A tryptophan, set in a helix among other nonpolar side chains, marked the binding site on the target, an Activator of Hsp90 ATPase homologue 1/2-like C-terminal domain-containing protein from Alphaproteobacteria. An 86-residue minibinder was mutated against it, each variant being made from the best design so far. All structures and effects described here were computed, so they are plausible predictions that no measurement has confirmed.

Target sequence: MTLDPKTDLTFTRTINAPRALLWECWTTPEHIKNFFVPRPHVIEACEIDLRVGGKFNTTMNVDGHRMENVGVFLDVVDGERLVFTDTYSEGWKPAPDPFMTAIVEFADDGKGGTTYTATARHRSSEARQSHEDMGFYEGWGTVATQLEAYAQSLK

Starting binder: EPKLKIYYNPFGGPALILERDKDENGKKKYDYLFFGGNDDPEIDEDIRKLLKEVVKGMDDEELEKLKRIFKGSKTLRELLDLLEKR

Co-folded model of the target and the binder:
């Protein structure tokens, strides 16, 4: 994947858990609920149809409000890469004001762990900057830390 | 006194919640304004007036943060323009 610094935010981290386990966590609705958003918030519901054009929907509760996020997968490379977006919902229905396309990549680190690379791609440099100002590195980093802890708890 | 809350969902973006004064039963009342690119927010004239009051009450630092967040979304940028002109 070629990065464009005008639109892209990315980070890489080594996670001390096997690649296949991280893939399972990312592709299983029950597992998603346990790491996908920074605590104390949680995902209450998740729907995954793991195919290109398949739905990826989450429901979050914040202060009593149900907040739904709907989107689709753009690429699924088994055990290696997920690409998903809120630019469309299922049936290729365009969204009026999409947030981003996410690219999550998993590679064996050679030591039984995983090199985890997560990229957010935005419609404009202003959207990229807004996301960074909201706390992209802290937020996605926290999710990666929670993923590591959750995956390790499954062993 | 009404307050604007902004939540960051790392995979869903900003969510805006307007916390109002208490209802008839003494419980805080909330209006959901915006959540992500698939949302079709209901921002009627009464809500717009409350938002203008909240924005007028913000200090410069708070307002600067709000503006940076709003510029990342077409819908929120348009709302910001409306709030600043009236």
């Amino acid at each position: 994947m070629t990065l464009d610094p005008k639109t892209d935010l990315t980070f890489t981290r080594t996670i001390n858990a096997p690649r296949a386990l991280l893939w399972e966590c990312w592709t299983t609705p029950e597992h998603i609920k346990n790491f996908f958003v920074p605590r104390p918030h949680v995902i209450e519901a998740c729907e995954i149809d793991l195919r290109v054009g398949g739905k990826f929907n989450t429901t979050m509760n914040v202060d009593g409000h149900r907040m739904e996020n709907v989107g689709v997968f753009l690429d699924v490379v088994d055990g290696e890469r997920l690409v998903f977006t809120d630019t469309y919902s299922e049936g290729w229905k365009p969204a009026p004001d999409p947030f981003m396309t996410a690219i999550v990549e998993f590679a064996d680190d050679g030591k039984g762990g995983t090199t985890y690379t997560a990229t957010a791609r935005h419609r404009s440099s202003e959207a990229r900057q807004s996301h960074e100002d909201m706390g992209f590195y802290e937020g996605w980093g926290t999710v990666a830390t929670q993923l590591e802890a959750y995956a390790q708890s499954l062993k | 006194e009404p307050k604007l809350k902004i939540y960051y969902n790392p995979f869903g973006g900003p969510a805006l919640i307007l916390e109002r004064d208490k209802d008839e039963n003494g419980k805080k009342k909330y209006d959901y304004l915006f959540f992500g690119g698939n949302d079709d927010p209901e921002i009627d004239e009464d809500i717009r007036k409350l938002l203008k009051e909240v924005v007028k009450g913000m200090d410069d630092e708070e307002l600067e943060k709000l503006k940076r967040i709003f510029k990342g979304s077409k819908t929120l940028r348009e709302l910001l323009d409306l709030l600043e002109k009236r």

At the start, the binder loop carrying Tyr8, Pro10 and Phe11 lay against that tryptophan, target Trp140, and its neighbors. The binder's second and third strands covered target Met67, and its second helix met target Ser130, Asp133 and Met134.

## Variant 1: G72Q

G72Q greatly reduced predicted binding. Gly72, in the binder's second helix, had only grazed target Glu126, Ala127 and Ser130. With glutamine there, the binder could not be placed reliably, perhaps because the closely spaced helices left little room for a side chain.

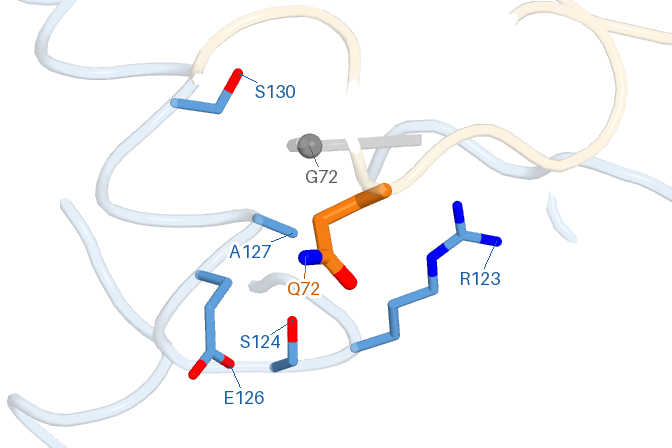
G72Q near target Glu126, Ala127 and Ser130, with the old residue in gray, the new one in orange and target residues in blue. Here and below, any dashes link polar atoms that lie close in one sampled model; only those that persist from model to model count as bonds in the text.

## Variant 2: G13K, P14L, G36R, R68Y

Together, G13K, P14L, G36R and R68Y were expected to reduce affinity sharply. In the binder's loops, Gly13 and Gly36 had brushed target Phe99 and Asp97, respectively, and Pro14 had rested on target Met134. Binder Arg68, in the second helix, had formed a salt bridge with target Asp133, which tyrosine cannot do. No dependable complex emerged, and the loss could not be traced to one mutation.

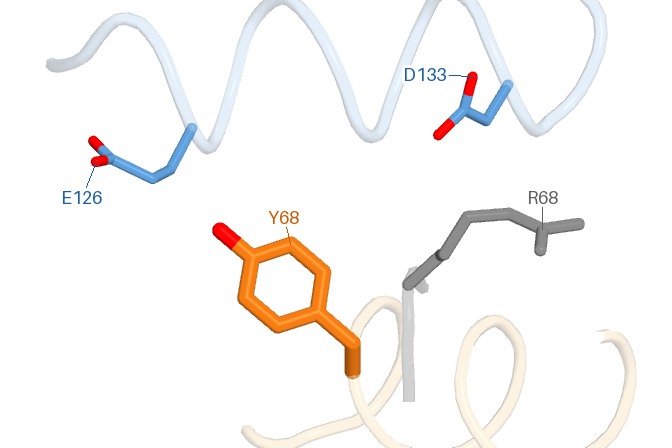
R68Y beside target Glu126 and Asp133.

## Variant 3: Y8F

With Y8F, predicted binding was reduced. The binder's loop tyrosine had hydrogen-bonded to target His131 and packed against His131, Met134, Gly135 and Phe136. Phenylalanine, which lacks the hydroxyl, lost the bond and touched only His131 and Met134. In this setting, the hydroxyl probably helped seat the ring.

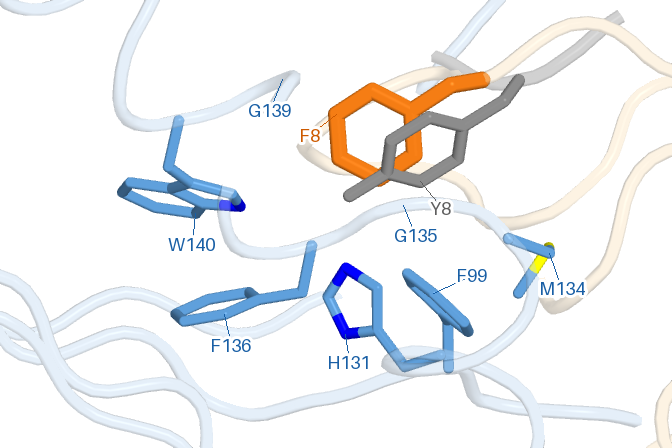
Y8F among target His131, Met134, Gly135, Phe136 and Trp140.

## Variant 4: F11Q

F11Q improved predicted binding. Binder Phe11 had reached from the same loop into a hydrophobic pocket of target Trp26, Phe36, Phe84, Met100, Trp140 and Val143. Glutamine instead lay against target Phe36, Phe56 and Asn69, and hydrogen-bonded to Thr58 and the backbone of Phe56.

Nearby, binder Tyr8 exchanged target Met134 for Gly139 and Trp140, while binder Pro10 exchanged target Pro38 and Gly139 for Phe36. Even a largely aromatic pocket can offer polar partners, and satisfying them probably repaid the cost of burying an amide. F11Q was carried forward.

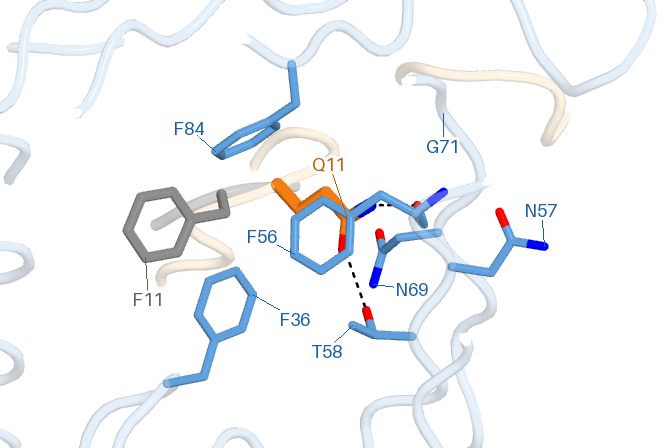
F11Q with target Phe36, Phe56, Thr58, Asn69 and Phe84.

## Variant 5: K74L

K74L left predicted binding essentially unchanged. In the binder's third helix, lysine and leucine alike touched target Asp97 and hydrogen-bonded to it through their backbone, which may explain the tolerance. Leucine also reached target Arg123, but neither this nor new contacts elsewhere brought a clear benefit. The mutation was not kept.

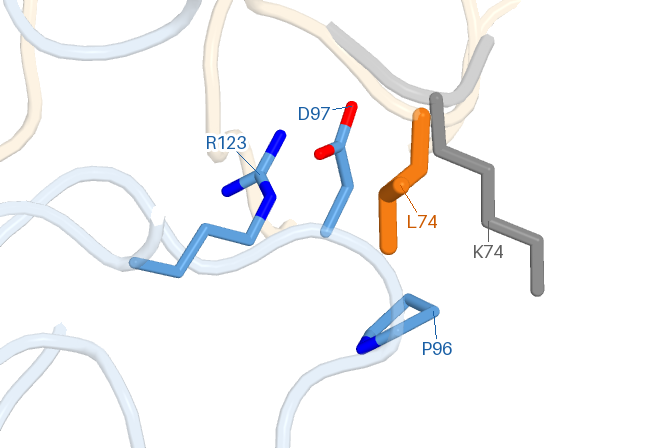
K74L next to target Pro96, Asp97 and Arg123.

## Variant 6: G72F

Predicted binding fell steeply with G72F. Where glycine had skimmed the target helix, the ring packed against target Ala127 and Ser130. Elsewhere, binder Tyr8 lost target Gly135, binder Asn38 lost its packing on target Val70, and binder Thr75 lost its backbone hydrogen bond to target Asp97. The added bulk seemed to buy local contact at the expense of the wider fit.

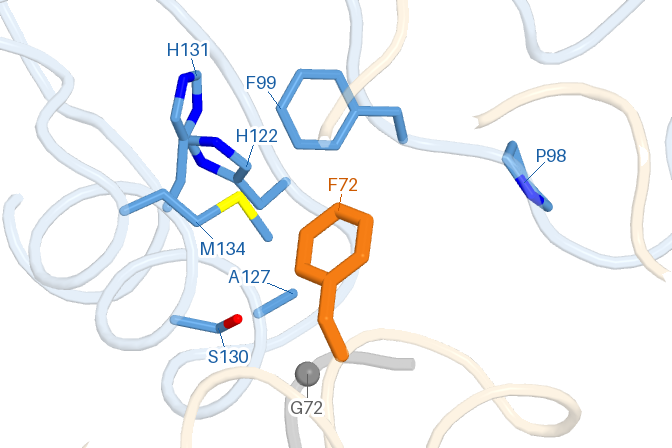
G72F facing target Ala127, Ser130 and their neighbors.

## Variant 7: Y8F, N9V, Q11I, G13K

The combination of Y8F, N9V, Q11I and G13K strongly reduced predicted binding. Binder Tyr8 had hydrogen-bonded to target His131 and Trp140, Asn9 to target Asn69, and Gln11 to target Phe56 and Thr58, while Gly13 had lightly touched target Phe99. The new design had no trustworthy bound arrangement. Stripping so many polar groups from one loop was a plausible cause, though the individual effects could not be separated.

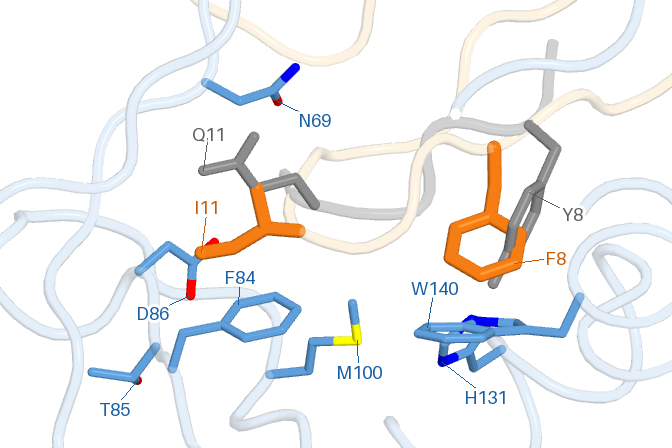
Q11I and Y8F with target Asn69, Phe84, Met100, His131 and Trp140.

## Variant 8: Y32S

Y32S was expected to reduce affinity greatly. Tyr32, on the binder's third strand, had leaned on target Met67, whereas serine touched target His65 and the whole binder shifted. Binder Tyr7 lost its hydrogen bond to target Asp63, and binder Tyr30 and Asn38 stopped packing against target His65 and Val70, respectively. The large ring may have helped hold the sheet in position.

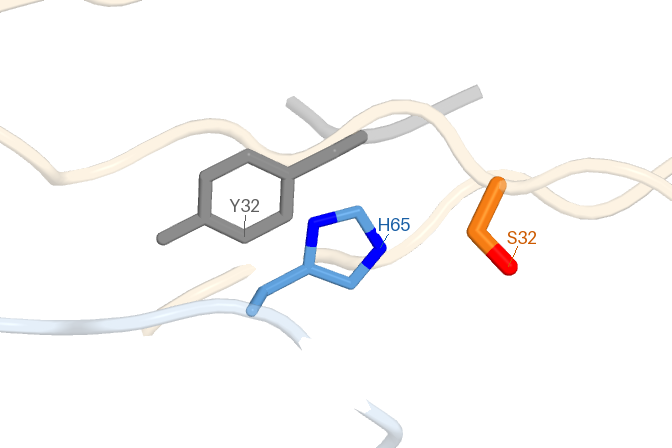
Y32S near target His65, with the old binder overlaid on the new pose.

## Variant 9: G13K

On its own, G13K was expected to enhance affinity. The binder's loop glycine had hardly reached target Phe99, but lysine lay against that ring and formed a salt bridge with target Asp97. Its hydrocarbon stem and positive tip appeared well suited to an aromatic residue beside an acid.

Binder Gln11 also gained a hydrogen bond to the backbone of target Asn69, although binder Ser73, Lys74 and Thr75 gave up hydrogen bonds to Asp97. G13K joined F11Q in the best design so far. Its companion mutations in variants 2 and 7 had probably masked its value.

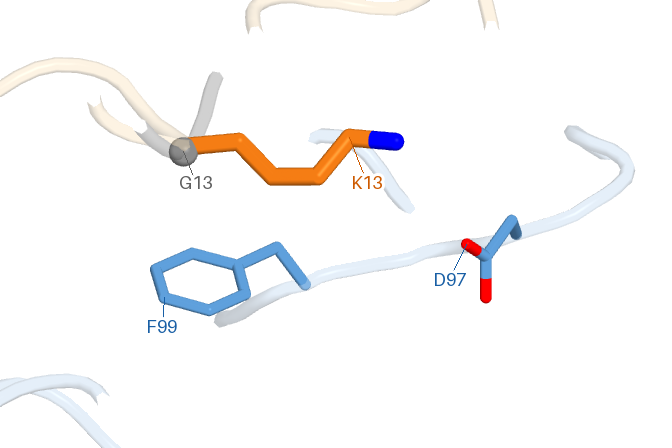
G13K beside target Asp97 and Phe99.

## Variant 10: Y32S

Repeated in the design containing Lys13, Y32S again reduced predicted binding severely. This time both tyrosine and serine made only glancing contact with target His65, so direct contacts did not explain the result. Binder Leu33 came away from His65, and binder Asn38 once more lost its packing on target Val70, consistent with a structural role for the tyrosine.

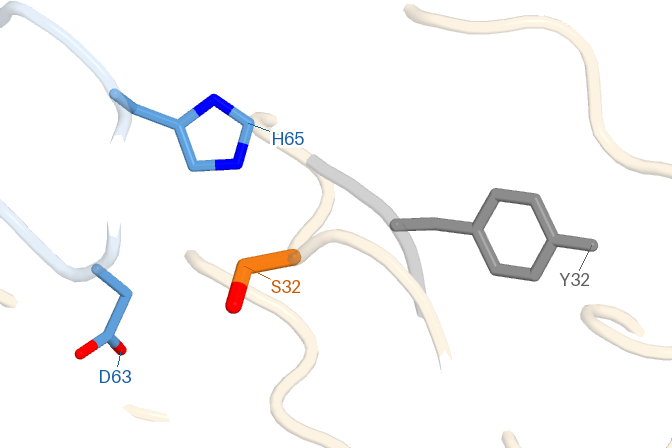
Y32S and target His65, with the previous binder superimposed on the new pose.

## Variant 11: K65E

K65E caused a large drop in predicted binding. Lys65, in the binder's second helix, had lain against target Asp133, and glutamate put a negative charge beside that acid. Binder Arg68 also lost its packing on Asp133, as did binder Leu33 on target His65. Charge repulsion was the likely cause.

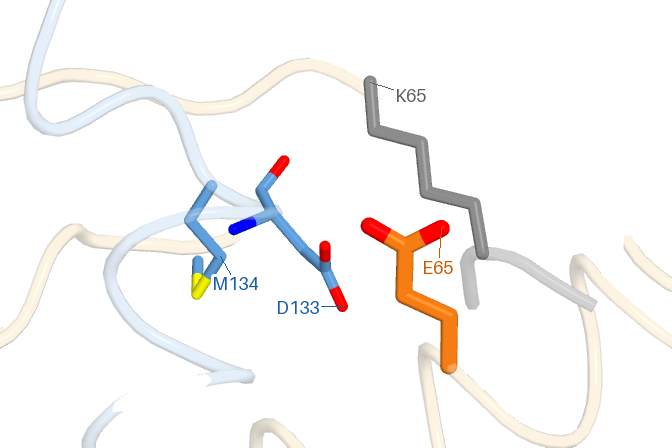
K65E opposite target Asp133 and Met134.

## Variant 12: Y8F, Y30R, F34L, K71R

Predicted binding was improved by Y8F, Y30R, F34L and K71R together. Without the tyrosine's hydrogen bonds to target His131 and Trp140, binder Phe8 settled into a nonpolar patch of target Pro38, Gly139, Trp140 and Val143. Binder positions 30, in a loop, and 34, in the third strand, had no consistent target contact before or after, and helical position 71 still only grazed target Glu126.

Binder Leu16, Leu33 and Phe35 gained packing on target Met134, Met67 and Phe99, respectively, while binder Pro10 left target Val143 and Leu33 left target His65. All four mutations were kept, but none could be credited individually. Since Y8F alone had reduced predicted binding in the starting design, its effect may have depended on the surrounding sequence.

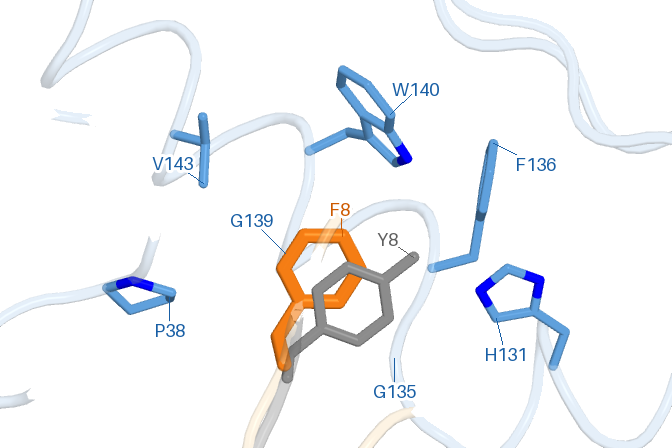
Y8F amid target Pro38, His131, Gly139, Trp140 and Val143.

## Variant 13: G72Q

In the updated design, G72Q reduced predicted binding. Glutamine packed against target Glu126, Ala127 and Ser130, which glycine had merely brushed. However, binder Lys13 lost its hydrogen bond to the backbone of target Asp97, and binder Leu16 and Phe35 parted from target Met134 and Phe99. As with phenylalanine, a side chain here seemed to act as a wedge.

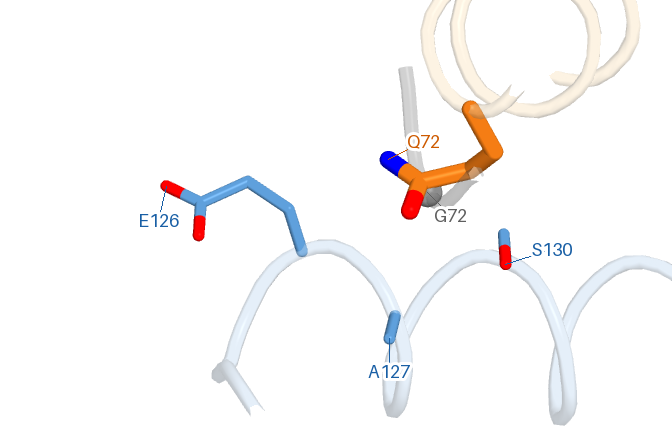
G72Q alongside target Glu126, Ala127 and Ser130.

## Variant 14: Y7K, F35L, K65R, R68H

Y7K, F35L, K65R and R68H were jointly expected to reduce affinity. On the binder's first strand, Lys7 kept the tyrosine's contacts with target His41 and Val62 and added a salt bridge to Asp63. On the third strand, Leu35 retained target Met134 but lost Phe99.

In the binder's second helix, Arg65 hydrogen-bonded to the backbone of target Asp133, where lysine had packed against that residue, and His68 replaced a salt bridge to Asp133 with a hydrogen bond. These losses may have outweighed the better charge pairing at target Asp63, but no mutation was tested separately.

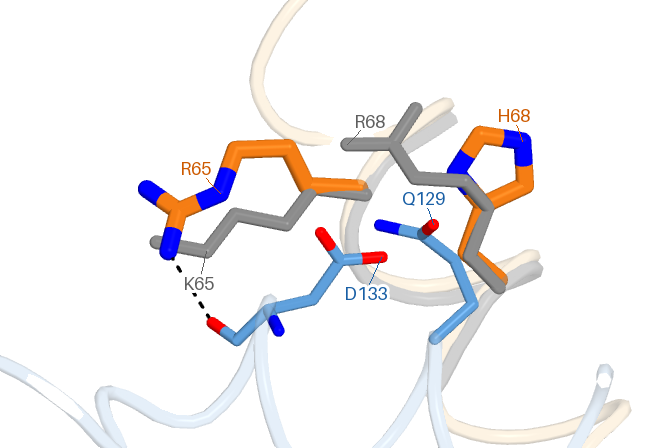
R68H and K65R with target Gln129 and Asp133.

## Variant 15: I17L, G37Y, R68M, R71Y

With I17L, G37Y, R68M and R71Y, predicted binding was greatly reduced. Leu17, on the binder's second strand, lost the isoleucine's close packing against target Val62 and His65, and loop residue Tyr37 made as little contact as glycine had. In the binder's second helix, Met68 touched target Glu126 and Gln129 but gave up the Asp133 salt bridge, while Tyr71 packed on Glu126. The same Lys13, Leu16 and Phe35 contacts vanished as in variant 13. Lost packing and charge pairing may both have contributed.

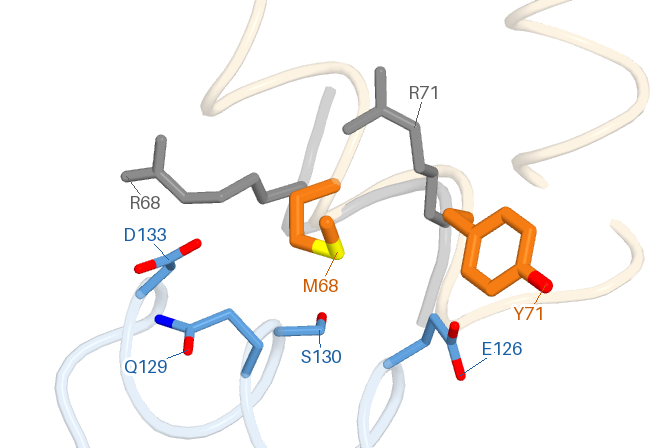
R68M and R71Y near target Glu126, Gln129, Ser130 and Asp133.

## The resulting design

Variant 12 was the best overall, with predicted binding greatly improved over the start. It carried Y8F, F11Q, G13K, Y30R, F34L and K71R.

Final binder: EPKLKIYFNPQGKPALILERDKDENGKKKRDYLLFGGNDDPEIDEDIRKLLKEVVKGMDDEELEKLKRIFRGSKTLRELLDLLEKR

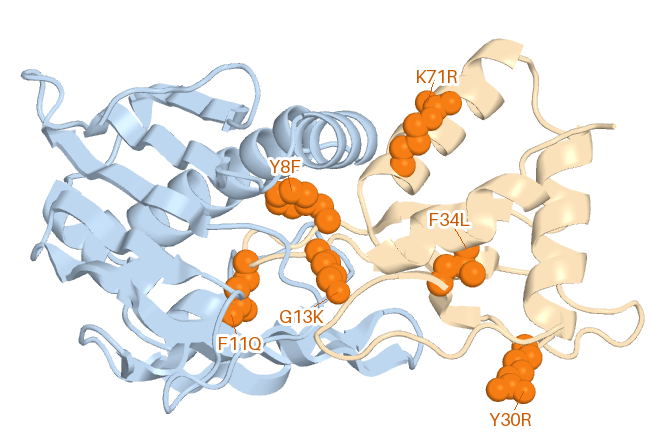
The final complex, with the target in pale blue, the binder in pale orange and side chains that differ from the start as orange spheres.

## What this target wants from a binder

The predictions favored a binder loop that combined nonpolar packing with well-placed polar groups. The clearest evidence supported Gln11, hydrogen-bonding to target Phe56, Thr58 and Asn69, and Lys13, pairing with target Asp97 beside Phe99. Binder Pro10 and an aromatic residue at position 8 covered target Trp140, with phenylalanine favored only in combination with other mutations.

Around that loop, hydrophobic binder residues Leu16, Ile17, Leu33 and Phe35 covered target Met134, Val62, Met67 and Phe99. The predictions also favored positive side chains at binder positions 65 and 68, facing target Asp133, although Arg68 was never changed alone. They argued against an acid at binder position 65, added bulk at Gly72, shrinking Tyr32 to serine, and removing the loop's hydrogen-bonding groups all at once.